# Side-chain substitutions in a minibinder against HlyU

The target was the transcriptional activator HlyU from Alphaproteobacteria.

Target sequence: MSLFSKLFGGGGGGKSAAPQPVEYNGFHIIPEPMGADGGFRLAARIEREVNGETRSHHLIRADVIRDKAEAEKAAIEKAKQMIDQQGERIFD

Starting minibinder sequence: SDNEVIGRLRLNGQNYLLTKAGLKPASAEAFAKEPDAKLVEDPQFVRILMKMSPKEQVKVFRNYIQ

Co-folded model of the target and the binder:
Amino acid sequence: MSLFSKLFGGGGGGKSAAPQPVEYNGFHIIPEPMGADGGFRLAARIEREVNGETRSHHLIRADVIRDKAEAEKAAIEKAKQMIDQQGERIFD
Amino acid sequence: SDNEVIGRLRLNGQNYLLTKAGLKPASAEAFAKEPDAKLVEDPQFVRILMKMSPKEQVKVFRNYIQ
């Protein structure tokens, strides 16, 4: 069972509105758009399991996008950039 | 050193300095002595940052101002 399935195993039963985590290079990206003036602030949580322990980083940007889905997409893309640049050092 | 100012933050007129020890309230005089430190006044961000541990505050702040 993948970590993705464990986090959201059977999640289709009652949480259809909850954002789906995105797996990228062994990291899980959970978009967490934040309501702000003019739309939604780009935010996400970046997580990785290391020896059964979850490491987590809260990505929060100044950027605000009017459309919620676009804000989620942008947060995911920014998170991928951070993973590419820093790898596990995101959690340091 | 551990006392190095990483950033300046403001929420509802209250000044804060961020160091490795975390966010600490600061006087206007202390604030003015750090003109090169980035100033963040975004209330939503500052409120969220205040709930984090000092280590998390530093990391999140640095990525925010990037």

All structures were modeled, and every change in binding described here is a computed estimate that has not been tested by experiment.

## Helix 3 and strand 3 of the binder

The first mutant carried N63T, in the binder's third helix, and computed binding went up relative to the starting design. Asn63 had formed a hydrogen bond with target His57, rested against target Met82 and bonded through its backbone to target Arg61. Thr63 kept all of these interactions, while binder Met52 lost its contact with target His58, so the contacts alone did not explain the gain. One possibility is that threonine, with a methyl group beside its hydroxyl, better suited a site bordered by a polar histidine and a nonpolar methionine. This mutant became the parent, the best design so far and the basis for further substitutions.

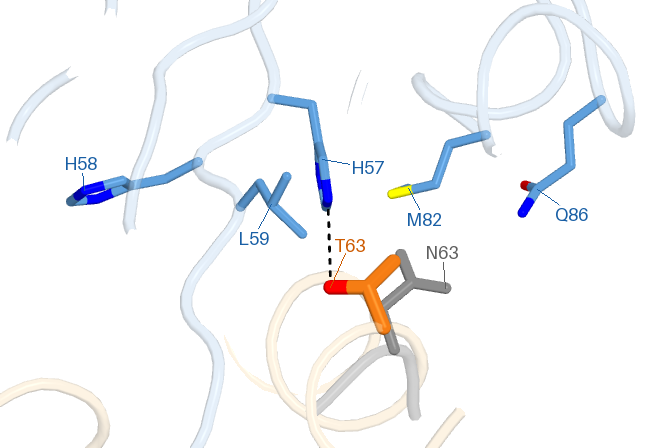
The N63T site, with the old side chain in gray, the new one in orange, and target His57, His58, Leu59, Met82 and Gln86 in blue. Throughout, dashed lines are the polar contacts of just the one model drawn; the text goes by what most predictions agree on, which may be fewer bonds.

K24R, in the binder's third strand, gave a predicted loss. Neither lysine nor arginine made a lasting contact with the target, and both are positively charged, so the interface offered no explanation. The parent kept Lys24.

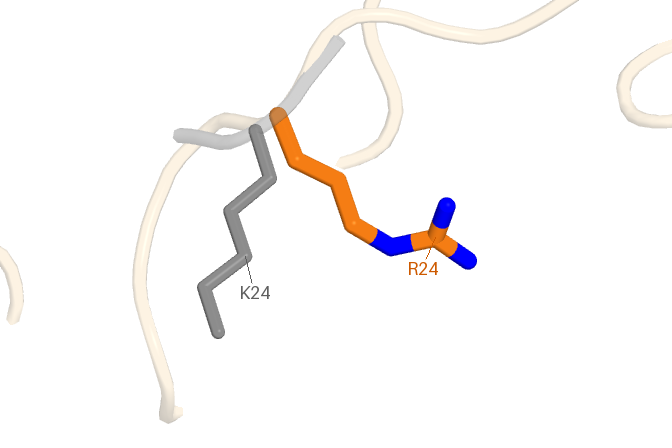
The K24R site, with no target residue near enough to be drawn.

## Helix 2 and positions elsewhere in the fold

With Q44M, in the binder's second helix, computed binding went down sharply. In the parent, Gln44 lay against target Met34 and formed hydrogen bonds with target Arg41 and the backbone of target Gly35. The mutant could not be placed on the target with confidence, leaving its contacts unknown. Methionine has a similar reach to glutamine but lacks the amide that donates and accepts hydrogen bonds, which suggests that this target loop needed a polar partner. The substitution was dropped.

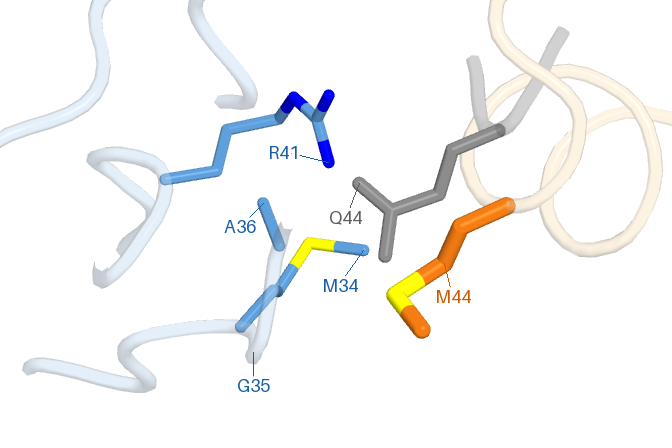
Q44M beside target Met34, Gly35, Ala36 and Arg41.

The next mutant combined N12K in a loop, A32K in helix 1 and P43A in helix 2, and the result was a predicted gain. None of these binder positions touched the target consistently, before or after substitution. The lysines added positive charge, and replacing proline relaxed a backbone constraint near the start of helix 2, directly beside Gln44. Either effect might have helped indirectly, but no single substitution could be credited. All three passed into the new parent.

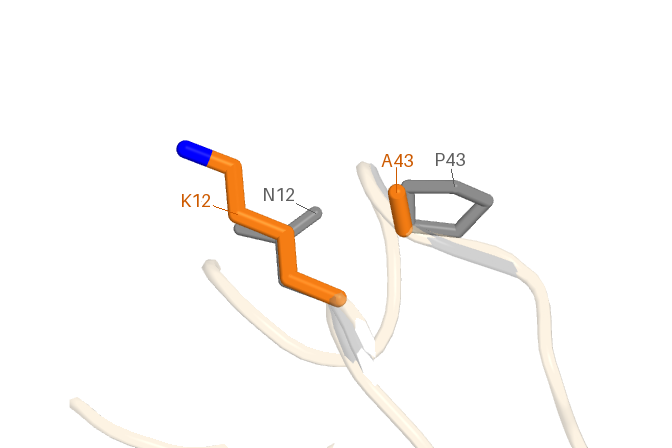
The N12K and P43A sites, with no target residue close enough to appear.

Q44M was then combined with V60P in helix 3 and Q66H at the binder's C terminus, producing a large predicted loss. The parent's Gln44 bonded to target Gly35 and Arg41, its Val60 sat against target His58 and Ile60, and the backbone of its Gln66 bonded to target Arg61. No reliable arrangement of the mutant complex emerged. Proline within a helix removes a backbone hydrogen bond and may have distorted helix 3. However, Q44M alone had already been very damaging, so the effects of the other two substitutions could not be separated. None was retained.

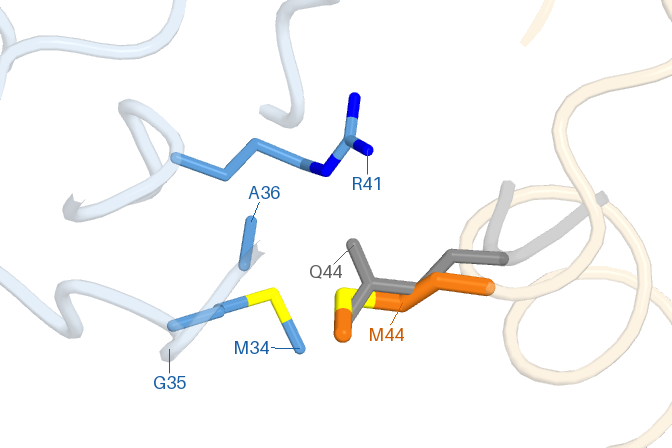
The Q44M site of the triple mutant, with target Met34, Gly35, Ala36 and Arg41.

## Helices 2 and 3 and their connecting loop

T63N returned the original asparagine to helix 3, and computed binding fell steeply. In this parent, Thr63 nestled against target His57 and Met82 while its backbone bonded to target Arg61. Asn63 retained only the backbone bond, which does not require a particular side chain. The reversal supported the inference that threonine fitted better between the histidine and the methionine, a preference now seen in two sequence backgrounds. Thr63 stayed.

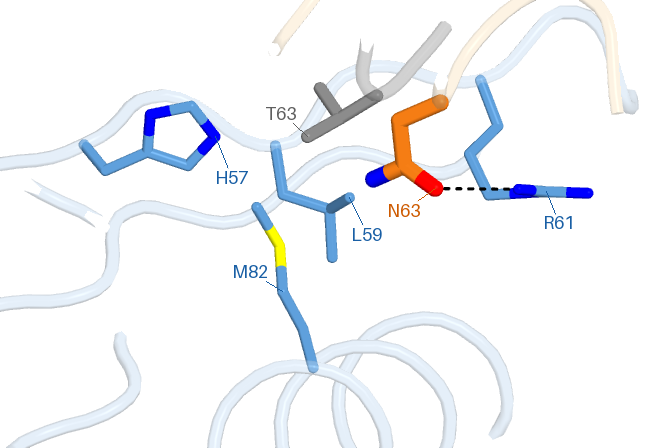
T63N among target His57, Leu59, Arg61 and Met82.

A large predicted loss followed Q44E in helix 2. The hydrogen bonds from Gln44 to target Arg41 and the target Gly35 backbone disappeared, and Glu44 only grazed target Met34 and Arg41. A negative charge beside an arginine might seem attractive, but no steady salt bridge formed. Glutamate has nearly the shape of glutamine, yet it cannot donate a hydrogen bond to a backbone carbonyl. Together with the methionine result, this pointed to the amide itself as the important feature, and the parent kept Gln44.

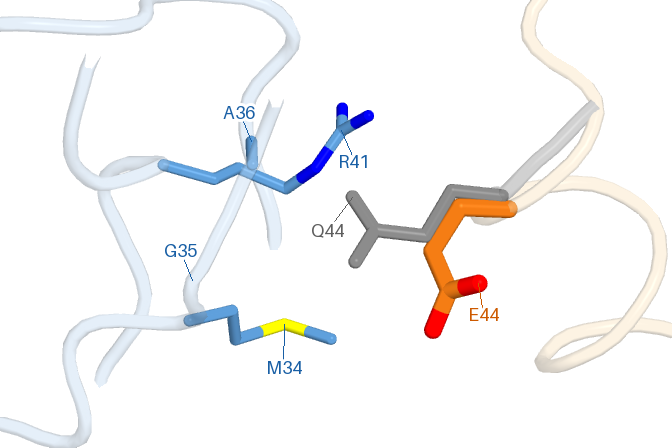
Q44E facing target Met34, Gly35, Ala36 and Arg41.

In the loop between the two helices, M52I brought computed binding down. Met52 had only brushed target His58 and Ile60, and Ile52 made no persistent contact at all. Elsewhere, binder Gln44 gained contact with target Met34 and binder Ile48 with target Ile60, so added packing did not guarantee a better outcome. The shorter, branched isoleucine may have suited the loop less well than flexible methionine, although the contacts gave only a weak explanation. The parent was unchanged.

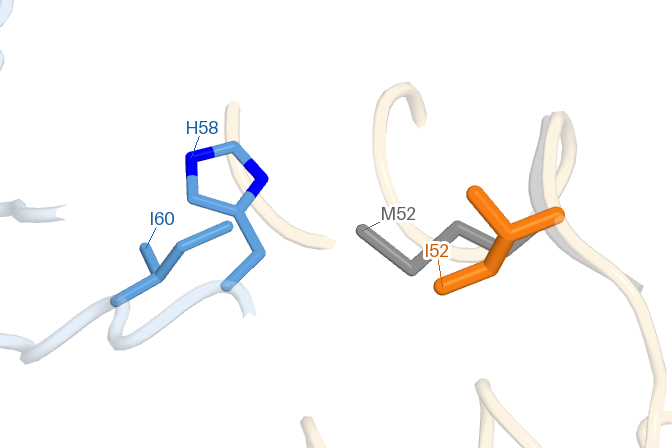
M52I near target His58 and Ile60.

Three tryptophans entered together as Q44W in helix 2 and K59W and Y64W in helix 3, and the predicted loss was large. Besides the hydrogen bonds of Gln44, the parent had a bond from Lys59 to the backbone of target Phe91. Its Lys59 also lay along target Asp92, and its Tyr64 covered target Arg61 and Ala62. The mutant's position on the target was too uncertain for contacts to be assigned. Lost polar groups and added bulk were both plausible causes, but neither could be tied to one position. The mutant was set aside.

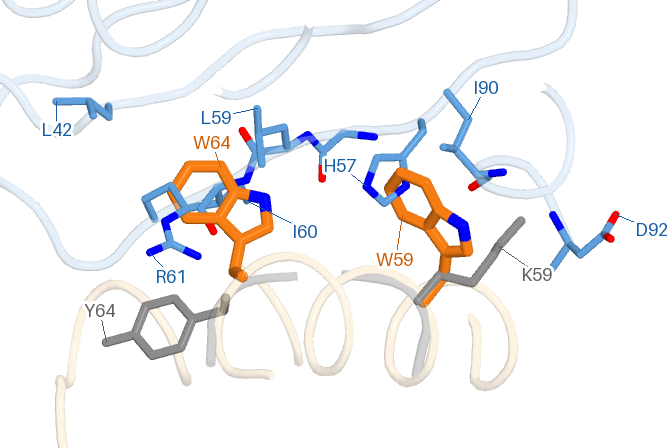
Y64W and K59W with the mutant laid onto the parent's pose, showing target Leu42, His57, His58, Leu59, Ile60, Arg61, Ile90 and Asp92.

## The periphery and the C-terminal helix

Computed binding went up with A37L, in a binder loop preceding helix 2. Neither alanine nor leucine engaged the target steadily, so direct contact did not account for the result. The larger nonpolar side chain may have improved packing within the binder, though this remained conjecture. Leu37 was carried forward in the new parent.

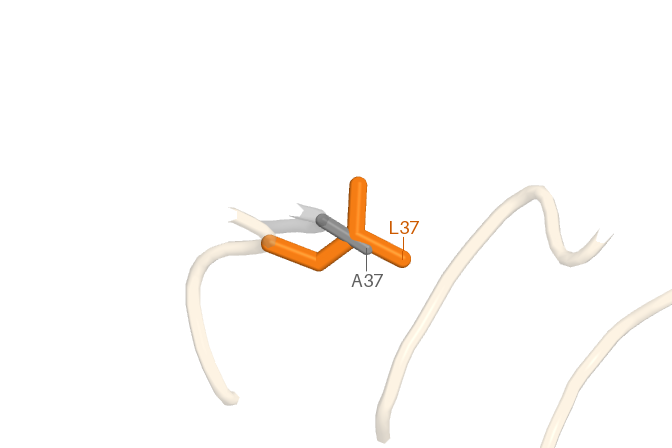
The A37L site, with no target residue within drawing distance.

I65V, near the end of helix 3, led to a predicted loss. Neither residue had a stable contact with the target, but the interface shifted elsewhere: binder Gln44 gained contact with target Met34, while binder Thr63 lost the contact it made with target Leu59 in this parent. Trimming a carbon from the side chain may have altered how helix 3 sat against the rest of the binder. Ile65 was kept.

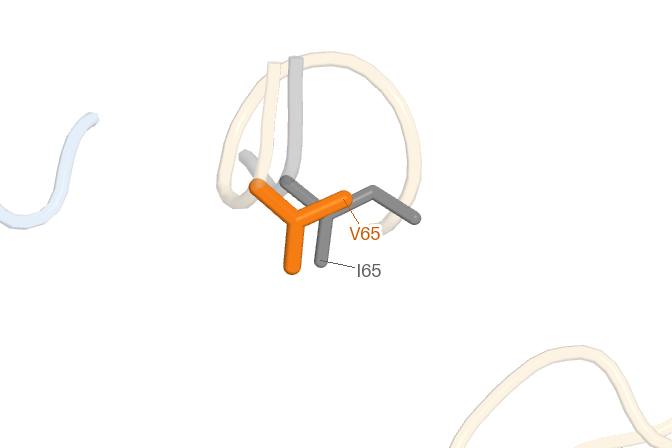
The I65V site, with no target residue close enough to be shown.

When Y64W was made alone in helix 3, computed binding dropped markedly. Tyr64 had rested on target Arg61 and Ala62. Trp64 preserved these contacts and also reached target Arg41 and Ile60, while the neighboring binder residue Thr63 parted from target Leu59. The larger ring thus touched more of the target but apparently fitted it less well, perhaps because it displaced the helix or lacked tyrosine's hydroxyl. The parent retained Tyr64.

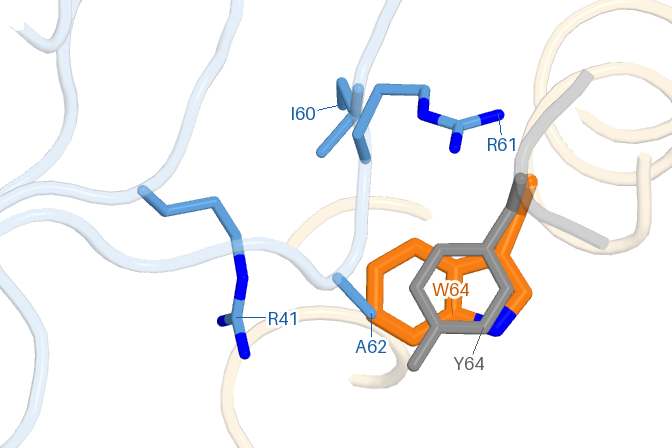
Y64W against target Arg41, Ile60, Arg61 and Ala62.

At the adjacent position in helix 3, T63H caused a large predicted loss. The parent's Thr63 formed a hydrogen bond with target His57, fitted against target Leu59 and Met82, and bonded through its backbone to target Arg61. His63 kept only the contact with Met82. Since even the backbone bond vanished, the imidazole ring was probably too large to let the helix approach closely. Threonine, more compact than either histidine or asparagine, remained in place.

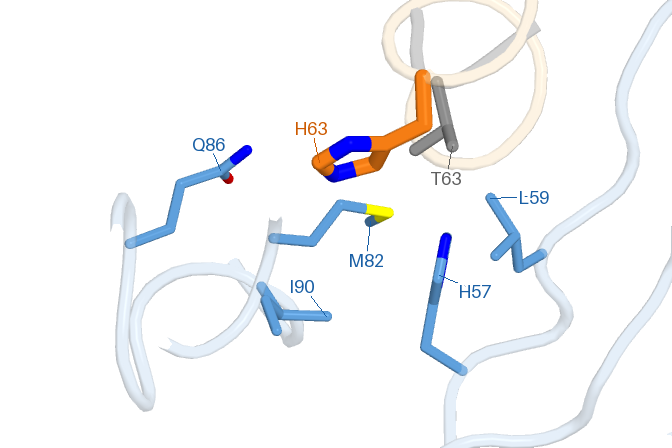
T63H surrounded by target His57, Leu59, Met82, Gln86 and Ile90.

The V60W mutant, altered one turn earlier in helix 3, showed a steep fall in computed binding. Binder Val60 had made a nonpolar contact with Ile60 on a strand of the target, whereas modeling found no dependable binding orientation for the tryptophan mutant. A small aliphatic side chain lets a helix lie close to a strand, and the indole ring probably exceeded the available space. Val60 was retained.

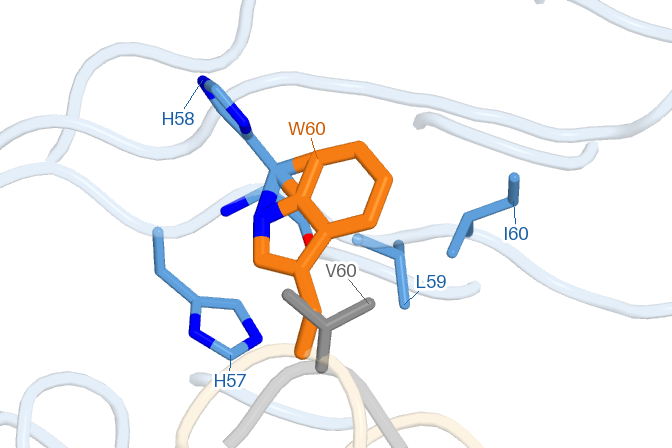
V60W opposite target His57, His58, Leu59 and Ile60.

K24R was made again in strand 3, now in a parent that also carried N12K, A32K, P43A and A37L, and it yielded a predicted gain. Position 24 still had no sustained contact with the target. Elsewhere, binder Gln66 came to rest against target Met82, and binder Thr63 lost contact with target Leu59. That Leu59 contact had also disappeared with I65V and Y64W, so its absence was evidently not harmful in every setting. The opposite outcomes of K24R suggested an indirect effect that depended on the surrounding sequence, although its mechanism was unclear. This mutant became the parent.

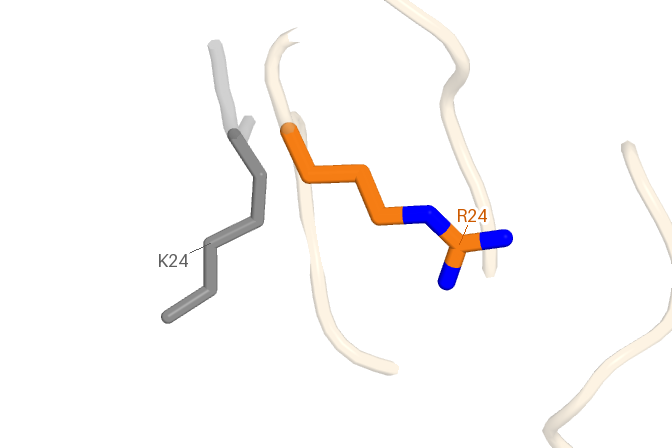
K24R in the later parent, with no target residue near enough to appear.

Y64F removed the hydroxyl from the helix 3 tyrosine, and computed binding went down substantially. Phe64 still lay against target Arg61 and Ala62 and added a contact with target Ile60, but the backbone hydrogen bond that Tyr64 made to Arg61 in this parent was gone. Binder Gln44 also lost its packing against target Arg41, as did binder Gln66 against target Met82. No steady bond involved the hydroxyl itself. Nevertheless, phenylalanine and tryptophan both lacked it and both picked up contact with Ile60, suggesting that it helped orient the ring in these arginine-rich surroundings. Tyr64 was kept.

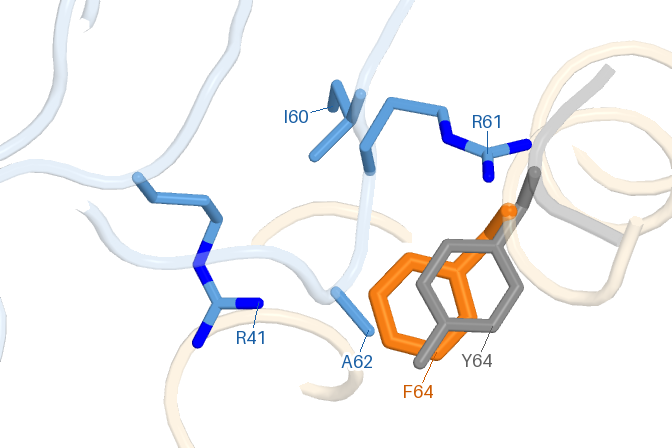
Y64F alongside target Arg41, Ile60, Arg61 and Ala62.

## The interface as a whole

The best design carried N12K, K24R, A32K, A37L, P43A and N63T. It showed a large predicted gain over the starting design, and its interface was modeled with confidence.

Final minibinder sequence: SDNEVIGRLRLKGQNYLLTKAGLRPASAEAFKKEPDLKLVEDAQFVRILMKMSPKEQVKVFRTYIQ

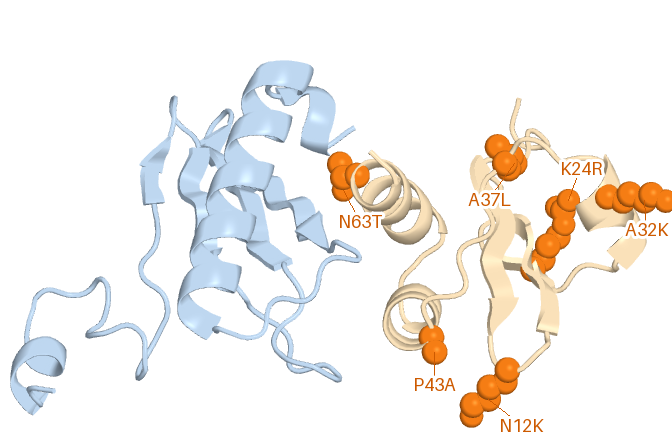
The whole final complex, with the target in pale blue, the binder in pale orange and the side chains that differ from the start as orange spheres.

The predictions favored a binder that met HlyU with two helices. On the helix 2 side, they favored an amide at position 44, where glutamine bonded to target Arg41 and the target Gly35 backbone. Nearby, binder Asp42 formed a salt bridge with the same arginine, and binder Phe45 and Ile48 gave nonpolar cover to target Ile60 and Met34, respectively, although these three positions were never varied.

In helix 3, the predictions favored a small nonpolar residue at position 60 against target Ile60, threonine at 63 between target His57 and Met82, and tyrosine at 64 over target Arg61 and Ala62. The backbones of binder Thr63, Tyr64 and Gln66 all bonded to target Arg61. Binder Gln66 also engaged target Met82 and Gln86, and binder Lys59 reached target Phe91 and Asp92, but neither was substituted alone.

Most of the retained substitutions lay outside the contact surface, where effects were mixed and hard to read from contacts. Within it, the predictions favored a close fit over a broader footprint. They argued against replacing the amide at position 44, placing bulky rings at 60 or 63, and exchanging Tyr64 even for another aromatic residue.